# Reviewing nanobody substitutions against a Dabb family protein

A loop tryptophan sits between a helix and a strand on the target, a Dabb family protein from Flavobacteriaceae, and marks the site addressed by this nanobody.

Target sequence: MEKTNNIEEKFIHLVYFWLKHPENTNDRKAFEQAMQKFLNTTKFAHNKHFGKPAATKRPVVDDSYTYCLKVTFKDIDEHNNYQIEPAHKLFIEEAKPLWERVLIYDSEM

Starting nanobody: QVQLVESGGGLVQPGGSLRLSCAASGFTLSIGTVAWFRQAPGKEREGVSWLMKSWDFTTYVDSVKDRFTISRHNANNTVYLQMNMLKPEDTAIYYCAAIRRGAYSLREGDYDYWGQGTQVTVSS

The predicted pose of the binder on its target:
């Protein structure tokens, strides 16, 4: 078991995005390109996951979102630096025309 | 329990300006997004502008872009809608609405708290 990964998951930042037009392939490309550029550029996020709803079909599973982002931080200071990064602000400007709804959860050990 | 009170509506000539205020009270730290909606006579209510507090970003419906500005004043828990270059088609009841912390939505159905509305009339 990799202890470094466990330490870096003490603060989890989860974001769910709903696109205005989730069936539009150009909008999906634009969102994914903006996200990939951001994740390649950010200096503060670790243990990154960018995905879509899994193929689970249980009634208790909410699969209505378009994309899920999970990133982790060592602590709240790293989270705060991530939020004010120019790369993060650029991502928001590029992606916000595409999304209809956003939901954020932050969790720490 | 959050309460929203709009003010600043009124009668204005085409090309004029108005500033609407949305004052929040109660558990205001629970508010994540504040939005303005409007309903013109005989029409469905529509979104006008949205401000997400966490990411401090704003969104506008195309018909008001570059004419309306949403902003906030944290010290008094008030969100403003500055409306410039007003047109007769901007005539409507304007509602302030809010959704809980951590959430953002363009859809009026996702909003938990609503003001009573303020009338804006743009007429010669």
């Amino acid at each position: 078991m990799e202890k470094t990964n466990n330490i870096e998951e003490k603060f989890i930042h989860l974001v769910y995005f709903w696109l205005k037009h989730p069936e539009n392939t150009n909008d999906r490309k634009a969102f994914e390109q903006a996200m990939q550029k951001f994740l390649n550029t950010t200096k503060f996020a670790h243990n990154k996951h960018f995905g879509k709803p899994a193929a689970t079909k249980r009634p208790v599973v909410d699969d209505s979102y378009t994309y899920c982002l999970k990133v982790t931080f060592k602590d709240i200071d790293e989270h705060n630096n991530y939020q004010i990064e120019p790369a993060h602000k650029l991502f928001i400007e590029e992606a916000k025309p595409l999304w209809e709804r956003v939901l954020i959860y932050d969790s720490e050990m | 329990q959050v309460q929203l009170v709009e003010s600043g509506g009124g009668l204005v000539q085409p090309g004029g300006s108005l500033r609407l205020s949305c004052a929040a009270s109660g558990f205001t730290l629970s508010i994540g997004t504040v939005a303005w909606f409007r309903q013109a006579p005989g029409k469905e209510r529509e979104g006008v502008s949205w401000l997400m507090k966490s990411w401090d970003f704003t969104t506008y419906v195309d018909s008001v872009k570059d004419r309306f500005t949403i902003s906030r004043h944290n010290a008094n828990n008030t969100v403003y809608l500055q409306m410039n270059m007003l047109k007769p088609e901007d005539t409507a009841i304007y509602y302030c609405a809010a959704i809980r912390r951590g959430a953002y939505s363009l859809r009026e159905g996702d909003y938990d708290y609503w003001g009573q509305g303020t009338q804006v009339t743009v007429s010669s």

Every structure and every effect on binding described here was computed, and none was measured. Numbering runs sequentially along each chain, without an antibody scheme.

In the starting model, the binder's CDR2 placed Trp55 against target Val15, Phe17, His88, Ile92, Trp99, Val102 and Ile104, with a hydrogen bond to Gln83. In CDR3, binder Gly102, Tyr104 and Leu106 formed backbone hydrogen bonds with target Ile104, Val102 and Glu100, respectively. Each candidate was built from and compared with the current lead, initially this design.

## G102A and S105A

Carrying G102A and S105A in CDR3, the binder was predicted to bind far worse than the current lead. No reliable pose emerged. Binder Gly102 had bonded to the backbone of target Ile104, while Ser105 only grazed target Glu100 and Arg101. An added methyl may have hindered backbone pairing, or the lost hydroxyl may have supported the loop.

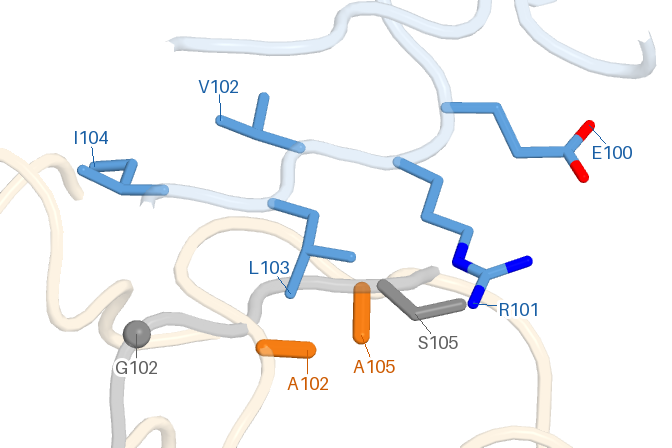
G102A and S105A laid onto the earlier pose, with old side chains gray, new ones orange and target Glu100 through Ile104 blue. Only one of the repeated predictions is pictured each time, with dashes for its possible hydrogen bonds; the text goes by what most predictions agree on, which may be fewer bonds.

## W55T and Y104H

For variant W55T/Y104H, predicted affinity was far lower, and the binder could not be placed with confidence. Its Trp55 had filled the largely hydrophobic pocket, and its Tyr104 had rested on target Trp99 and Val102. The smaller replacements probably buried too little nonpolar surface.

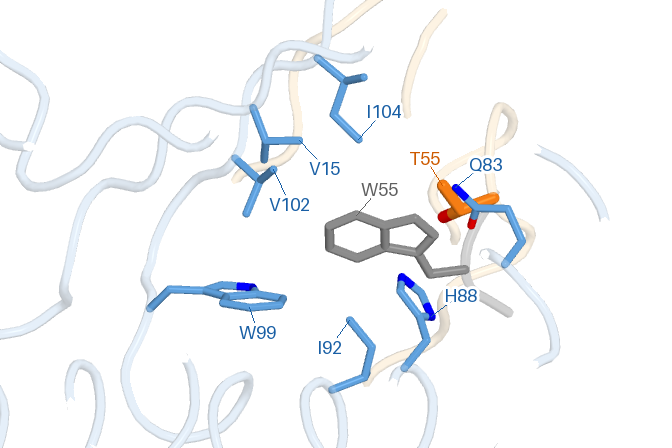
W55T among target Val15, Gln83, His88, Ile92, Trp99, Val102 and Ile104.

## A103D and L106K

The computed call on A103D with L106K was much weaker binding. The model gave no dependable pose. Binder Ala103 had brushed target Val102 and Leu103, and binder Leu106 had lain against target Lys20 and Glu100. New charges beside nonpolar residues and a target lysine could have been costly.

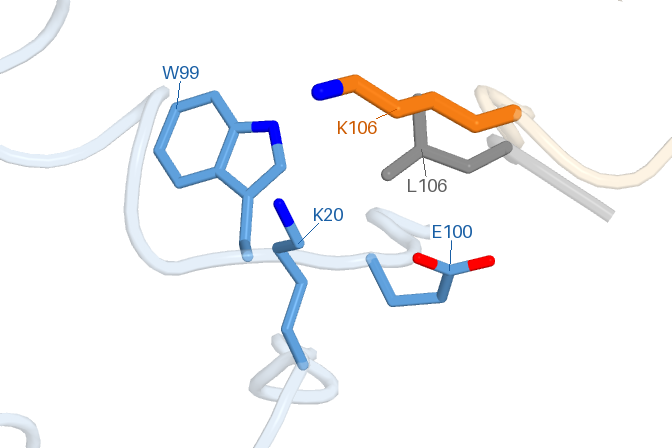
L106K beside target Lys20, Trp99 and Glu100.

## T58V and Y104V

The T58V/Y104V form was expected to grip the target far less tightly, and its placement was uncertain. In CDR2, Thr58 had made a backbone hydrogen bond to target Lys96, which valine could in principle retain. Losing the binder's Tyr104 ring against target Trp99 seemed the likelier cause, although it was not isolated.

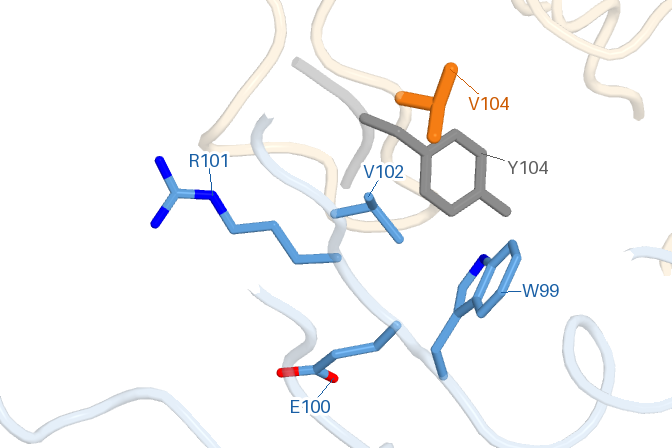
Y104V beside target Trp99 through Val102.

## F57L and T58Q

With F57L and T58Q in CDR2, the binder was predicted to bind worse. Its Phe57 had touched target Ile92, Lys96 and Trp99, whereas leucine reached only Lys96. Binder Gln58 merely skimmed that lysine, and the backbone hydrogen bond disappeared. Both losses suggested a looser hold on the helix.

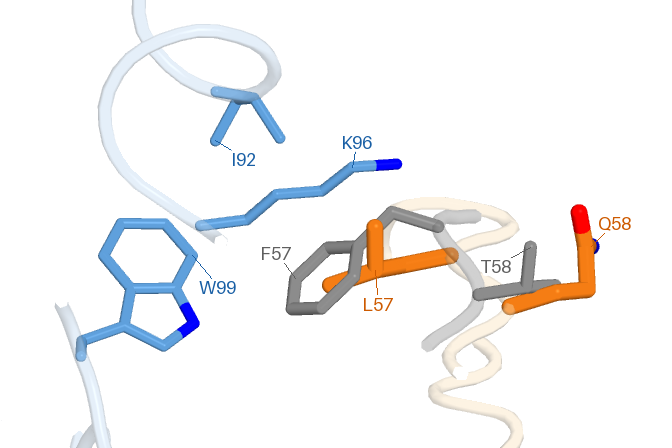
F57L and T58Q with target Ile92, Lys96 and Trp99.

## L106N and R107Y

Variant L106N/R107Y had far lower modelled affinity and no trustworthy pose. Binder Leu106 and Arg107 had both leaned on target Glu100. Asparagine offered less nonpolar surface, and tyrosine removed a positive charge near that acid; either could have mattered.

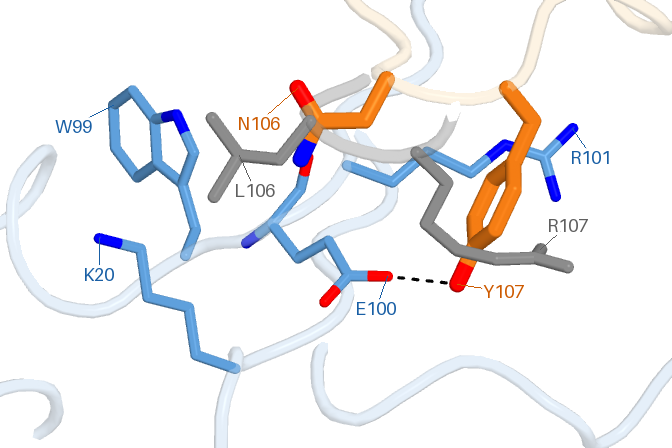
L106N and R107Y with target Lys20, Trp99, Glu100 and Arg101.

## S105G and R107F

For S105G with R107F, the prediction was much poorer binding, so the starting design remained the current lead. No convincing complex formed in the model. Glycine may have loosened CDR3 at a position that had scarcely met the target, while phenylalanine could not complement the charge of target Glu100 as arginine could.

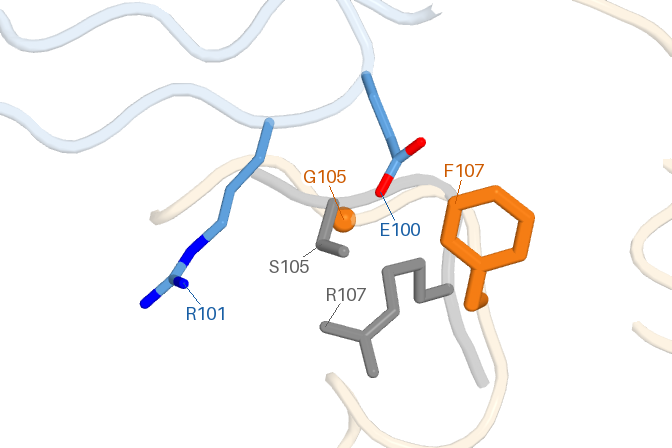
R107F and S105G laid onto the earlier pose beside target Glu100 and Arg101.

## K53L and F57M

The K53L/F57M form was predicted to grip more tightly and became the current lead. In CDR2, Met57 kept phenylalanine's contacts with target Ile92, Lys96 and Trp99, and position 53 had no steady target contact before or after. Binder Tyr104 gained packing against target Glu100. Flexible methionine may have fitted the helix where the shorter leucine had fallen short, but an indirect contribution from K53L was also possible.

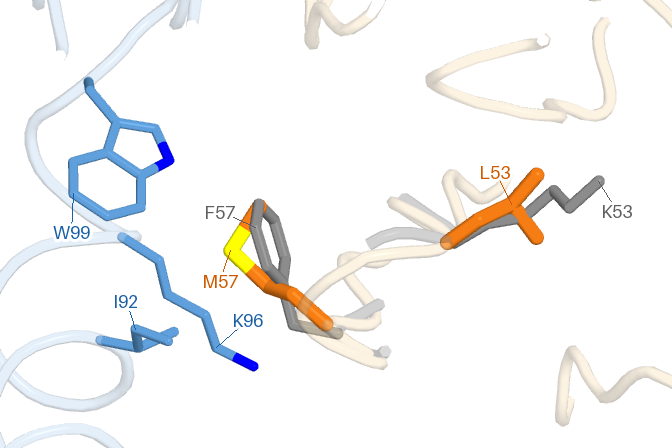
F57M and K53L with target Ile92, Lys96 and Trp99.

## A103N and Y104W

Carrying A103N and Y104W, the binder was expected to bind far worse than the current lead. Its Ala103 had packed against target Leu103, which asparagine only brushed. Binder Trp104 kept the backbone bond to target Val102 and most of tyrosine's packing, but lost target Glu100. These modest changes did not fully explain so large a drop.

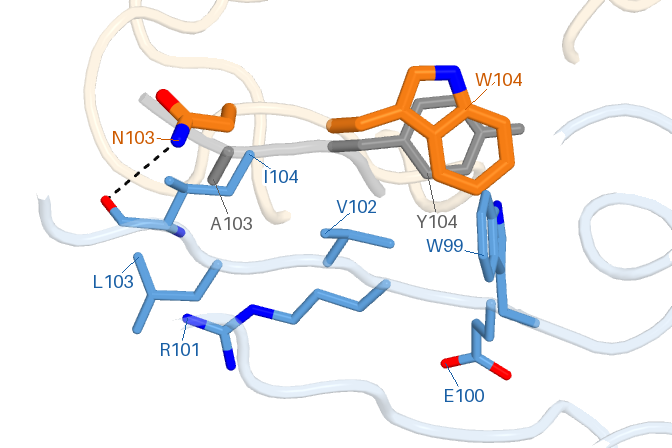
Y104W and A103N along target Trp99 through Ile104.

## W55N and L106I

Predicted affinity for variant W55N/L106I was far lower. Binder Asn55 held none of tryptophan's pocket contacts, and Tyr104 lost its packing against target Glu100. Binder Ile106 reproduced leucine's contacts with target Lys20 and Glu100, which made the vacated pocket the more plausible cause.

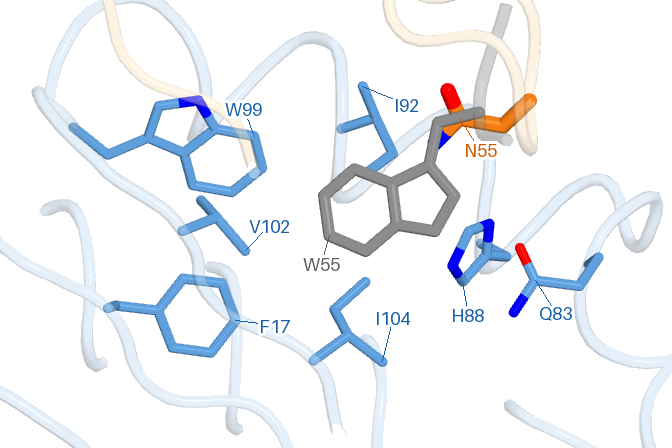
W55N among target Phe17, Gln83, His88, Ile92, Trp99, Val102 and Ile104.

## W55V and Y104H

The computed verdict on W55V with Y104H was much weaker binding, with the pose unresolved. Valine was hydrophobic but lacked tryptophan's reach and its hydrogen bond donor for target Gln83. Histidine again replaced the tyrosine lying on target Trp99, so the two effects could not be separated.

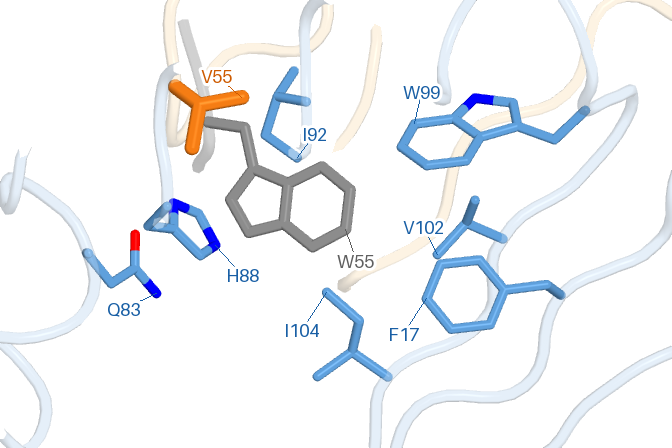
W55V among target Phe17, Gln83, His88, Ile92, Trp99, Val102 and Ile104.

## T59L and S105A

The T59L/S105A form was modelled as gripping far less tightly and could not be positioned reliably. Thr59 in CDR2 had made no lasting target contact, while binder Ser105 had rested against target Arg101. This second setback involving S105A hinted at a role for the hydroxyl, though the contacts did not establish one.

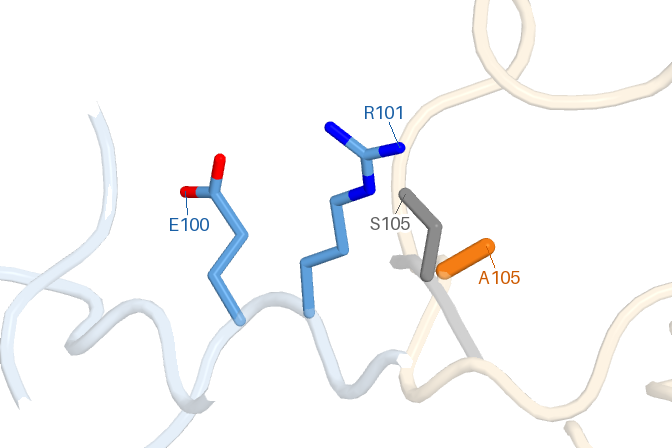
S105A laid onto the earlier pose beside target Glu100 and Arg101.

## R101K and A103L

With R101K and A103L in CDR3, the binder was predicted to bind better, and both substitutions were carried forward. Binder position 101 had no steady target contact in either form. Binder Leu103 reached target Arg101 as well as target Leu103, plausibly covering more of the strand than alanine had. Binder Arg107 also gained packing against target Arg101, although binder Tyr104, Ser105 and Leu106 lost theirs against target Glu100, Arg101 and Lys20, respectively.

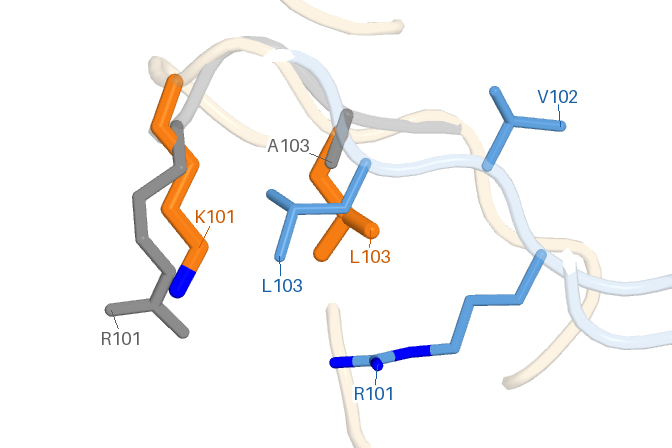
A103L and R101K with target Arg101, Val102 and Leu103.

## W55T and L103M

Variant W55T/L103M had far lower computed affinity than the current lead. Binder Thr55 touched only target Ile92, giving up the rest of the pocket and the bond to Gln83. Binder Met103 preserved leucine's contacts, though Arg107 stopped packing against target Arg101. The pattern again suggested that the pocket needed a large side chain.

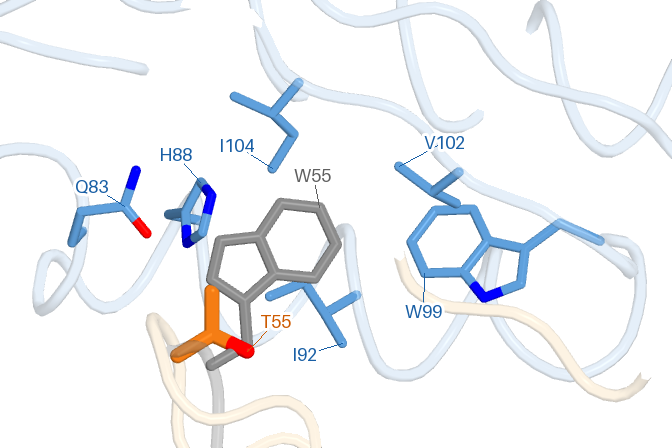
W55T among target Gln83, His88, Ile92, Trp99, Val102 and Ile104.

## L103D and Y104F

The call on L103D with Y104F was worse predicted binding. Binder Asp103 formed a salt bridge with target Arg101, but binder Asp110 lost its own bridge to that residue and Arg107 lost its packing there. Binder Phe104 kept target Trp99 and the backbone bond, yet no longer packed against target Val102. Binder Ser105 and Leu106 regained target Arg101 and Lys20, respectively. The new salt bridge apparently just replaced an existing one.

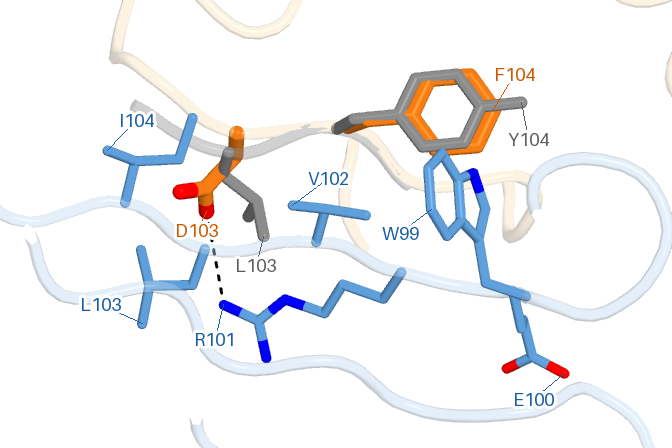
Y104F and L103D along target Trp99 through Ile104.

## L29E and L106M

The L29E/L106M form was expected to hold the target more tightly and became the current lead. Binder Met106 kept leucine's backbone bond and packing with target Glu100 and also reached target Lys20, while binder Tyr104 regained Glu100. Unbranched methionine may have suited the aliphatic stems of these charged residues. Position 29 in CDR1 made no steady target contact either way, but its contribution could not be excluded.

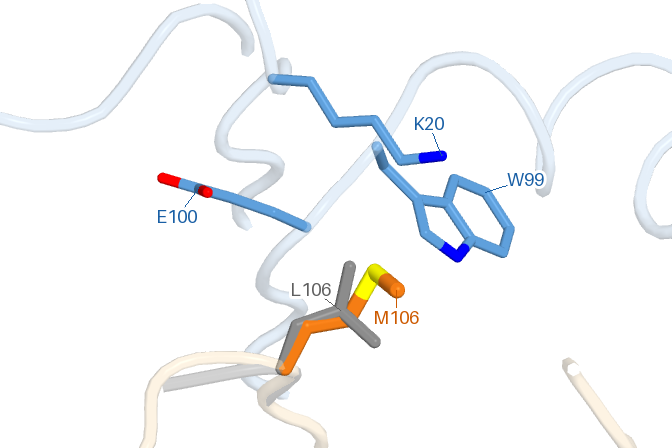
L106M beside target Lys20, Trp99 and Glu100.

## Y104I and R107K

Carrying Y104I and R107K, the binder was predicted to bind far worse. Its Ile104 kept the backbone bond but lost tyrosine's packing against target Trp99, Glu100 and Val102, and its Met57 also lost Trp99. Binder Lys107 still touched target Glu100, without arginine's salt bridge to it or contact with target Arg101. Preserving backbone pairing and charge was apparently not enough.

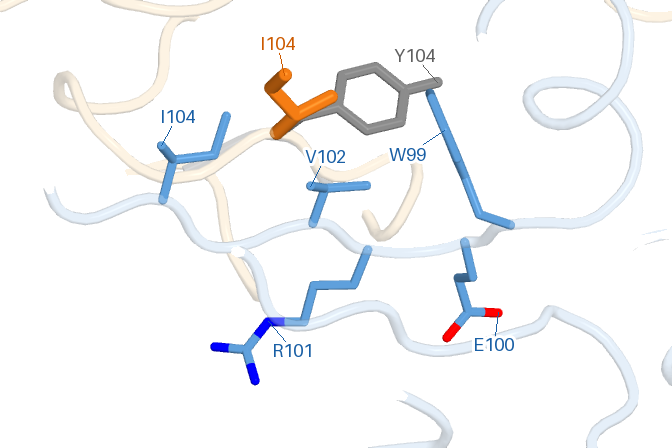
Y104I with target Trp99, Glu100, Arg101, Val102 and Ile104.

## L103W and S105G

For variant L103W/S105G, modelled affinity was far lower, and the current lead stood. The pose shifted: binder Trp103 met target His49 instead of Arg101 and Leu103, and binder Gly105 grazed target Lys48 instead of Glu100 and Arg101. Binder Arg107 lost its packing too. Excess bulk, a more flexible loop, or both may have dislodged CDR3.

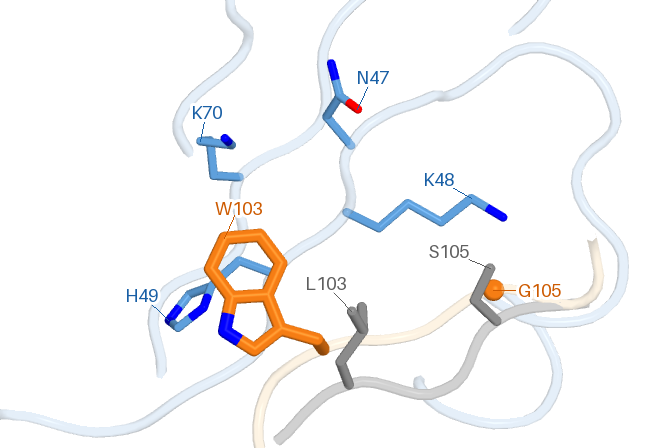
L103W and S105G near target Asn47, Lys48, His49 and Lys70, with the old binder laid onto the new pose.

## The resulting design and the target's preferences

The best design combined L29E, K53L, F57M, R101K, A103L and L106M. It was predicted to bind far better than the starting nanobody, with a confidently modelled interface.

Final nanobody: QVQLVESGGGLVQPGGSLRLSCAASGFTESIGTVAWFRQAPGKEREGVSWLMLSWDMTTYVDSVKDRFTISRHNANNTVYLQMNMLKPEDTAIYYCAAIRKGLYSMREGDYDYWGQGTQVTVSS

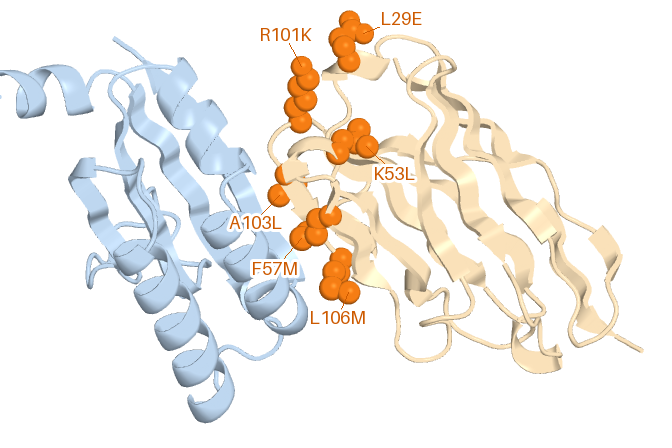
The whole final complex, with the target pale blue, the binder pale orange and side chains that differ from the start as orange spheres.

Because substitutions came in pairs, preferences at single positions remained inferences. The predictions favored aromatic anchors at binder positions 55 and 104: tryptophan filling the pocket and bonding to target Gln83, and tyrosine covering target Trp99 and Val102. They also favored a CDR3 backbone paired with target Glu100, Val102 and Ile104, with binder Gly102 and Ser105 retained.

Around that core, the favored side chains were medium-sized and nonpolar: binder Met57 against the helix, Leu103 on the strand and Met106 beside target Lys20. Binder Thr58 supplied a backbone bond to target Lys96, while binder Arg107 and Asp110 formed salt bridges with target Glu100 and Arg101, respectively.

The changes to avoid, as far as the predictions went, were shrinking binder Trp55, replacing Tyr104 or Arg107 even conservatively, putting polar or very bulky residues at 103 or polar ones at 106, and altering Gly102 or Ser105 merely because their side-chain contacts looked negligible.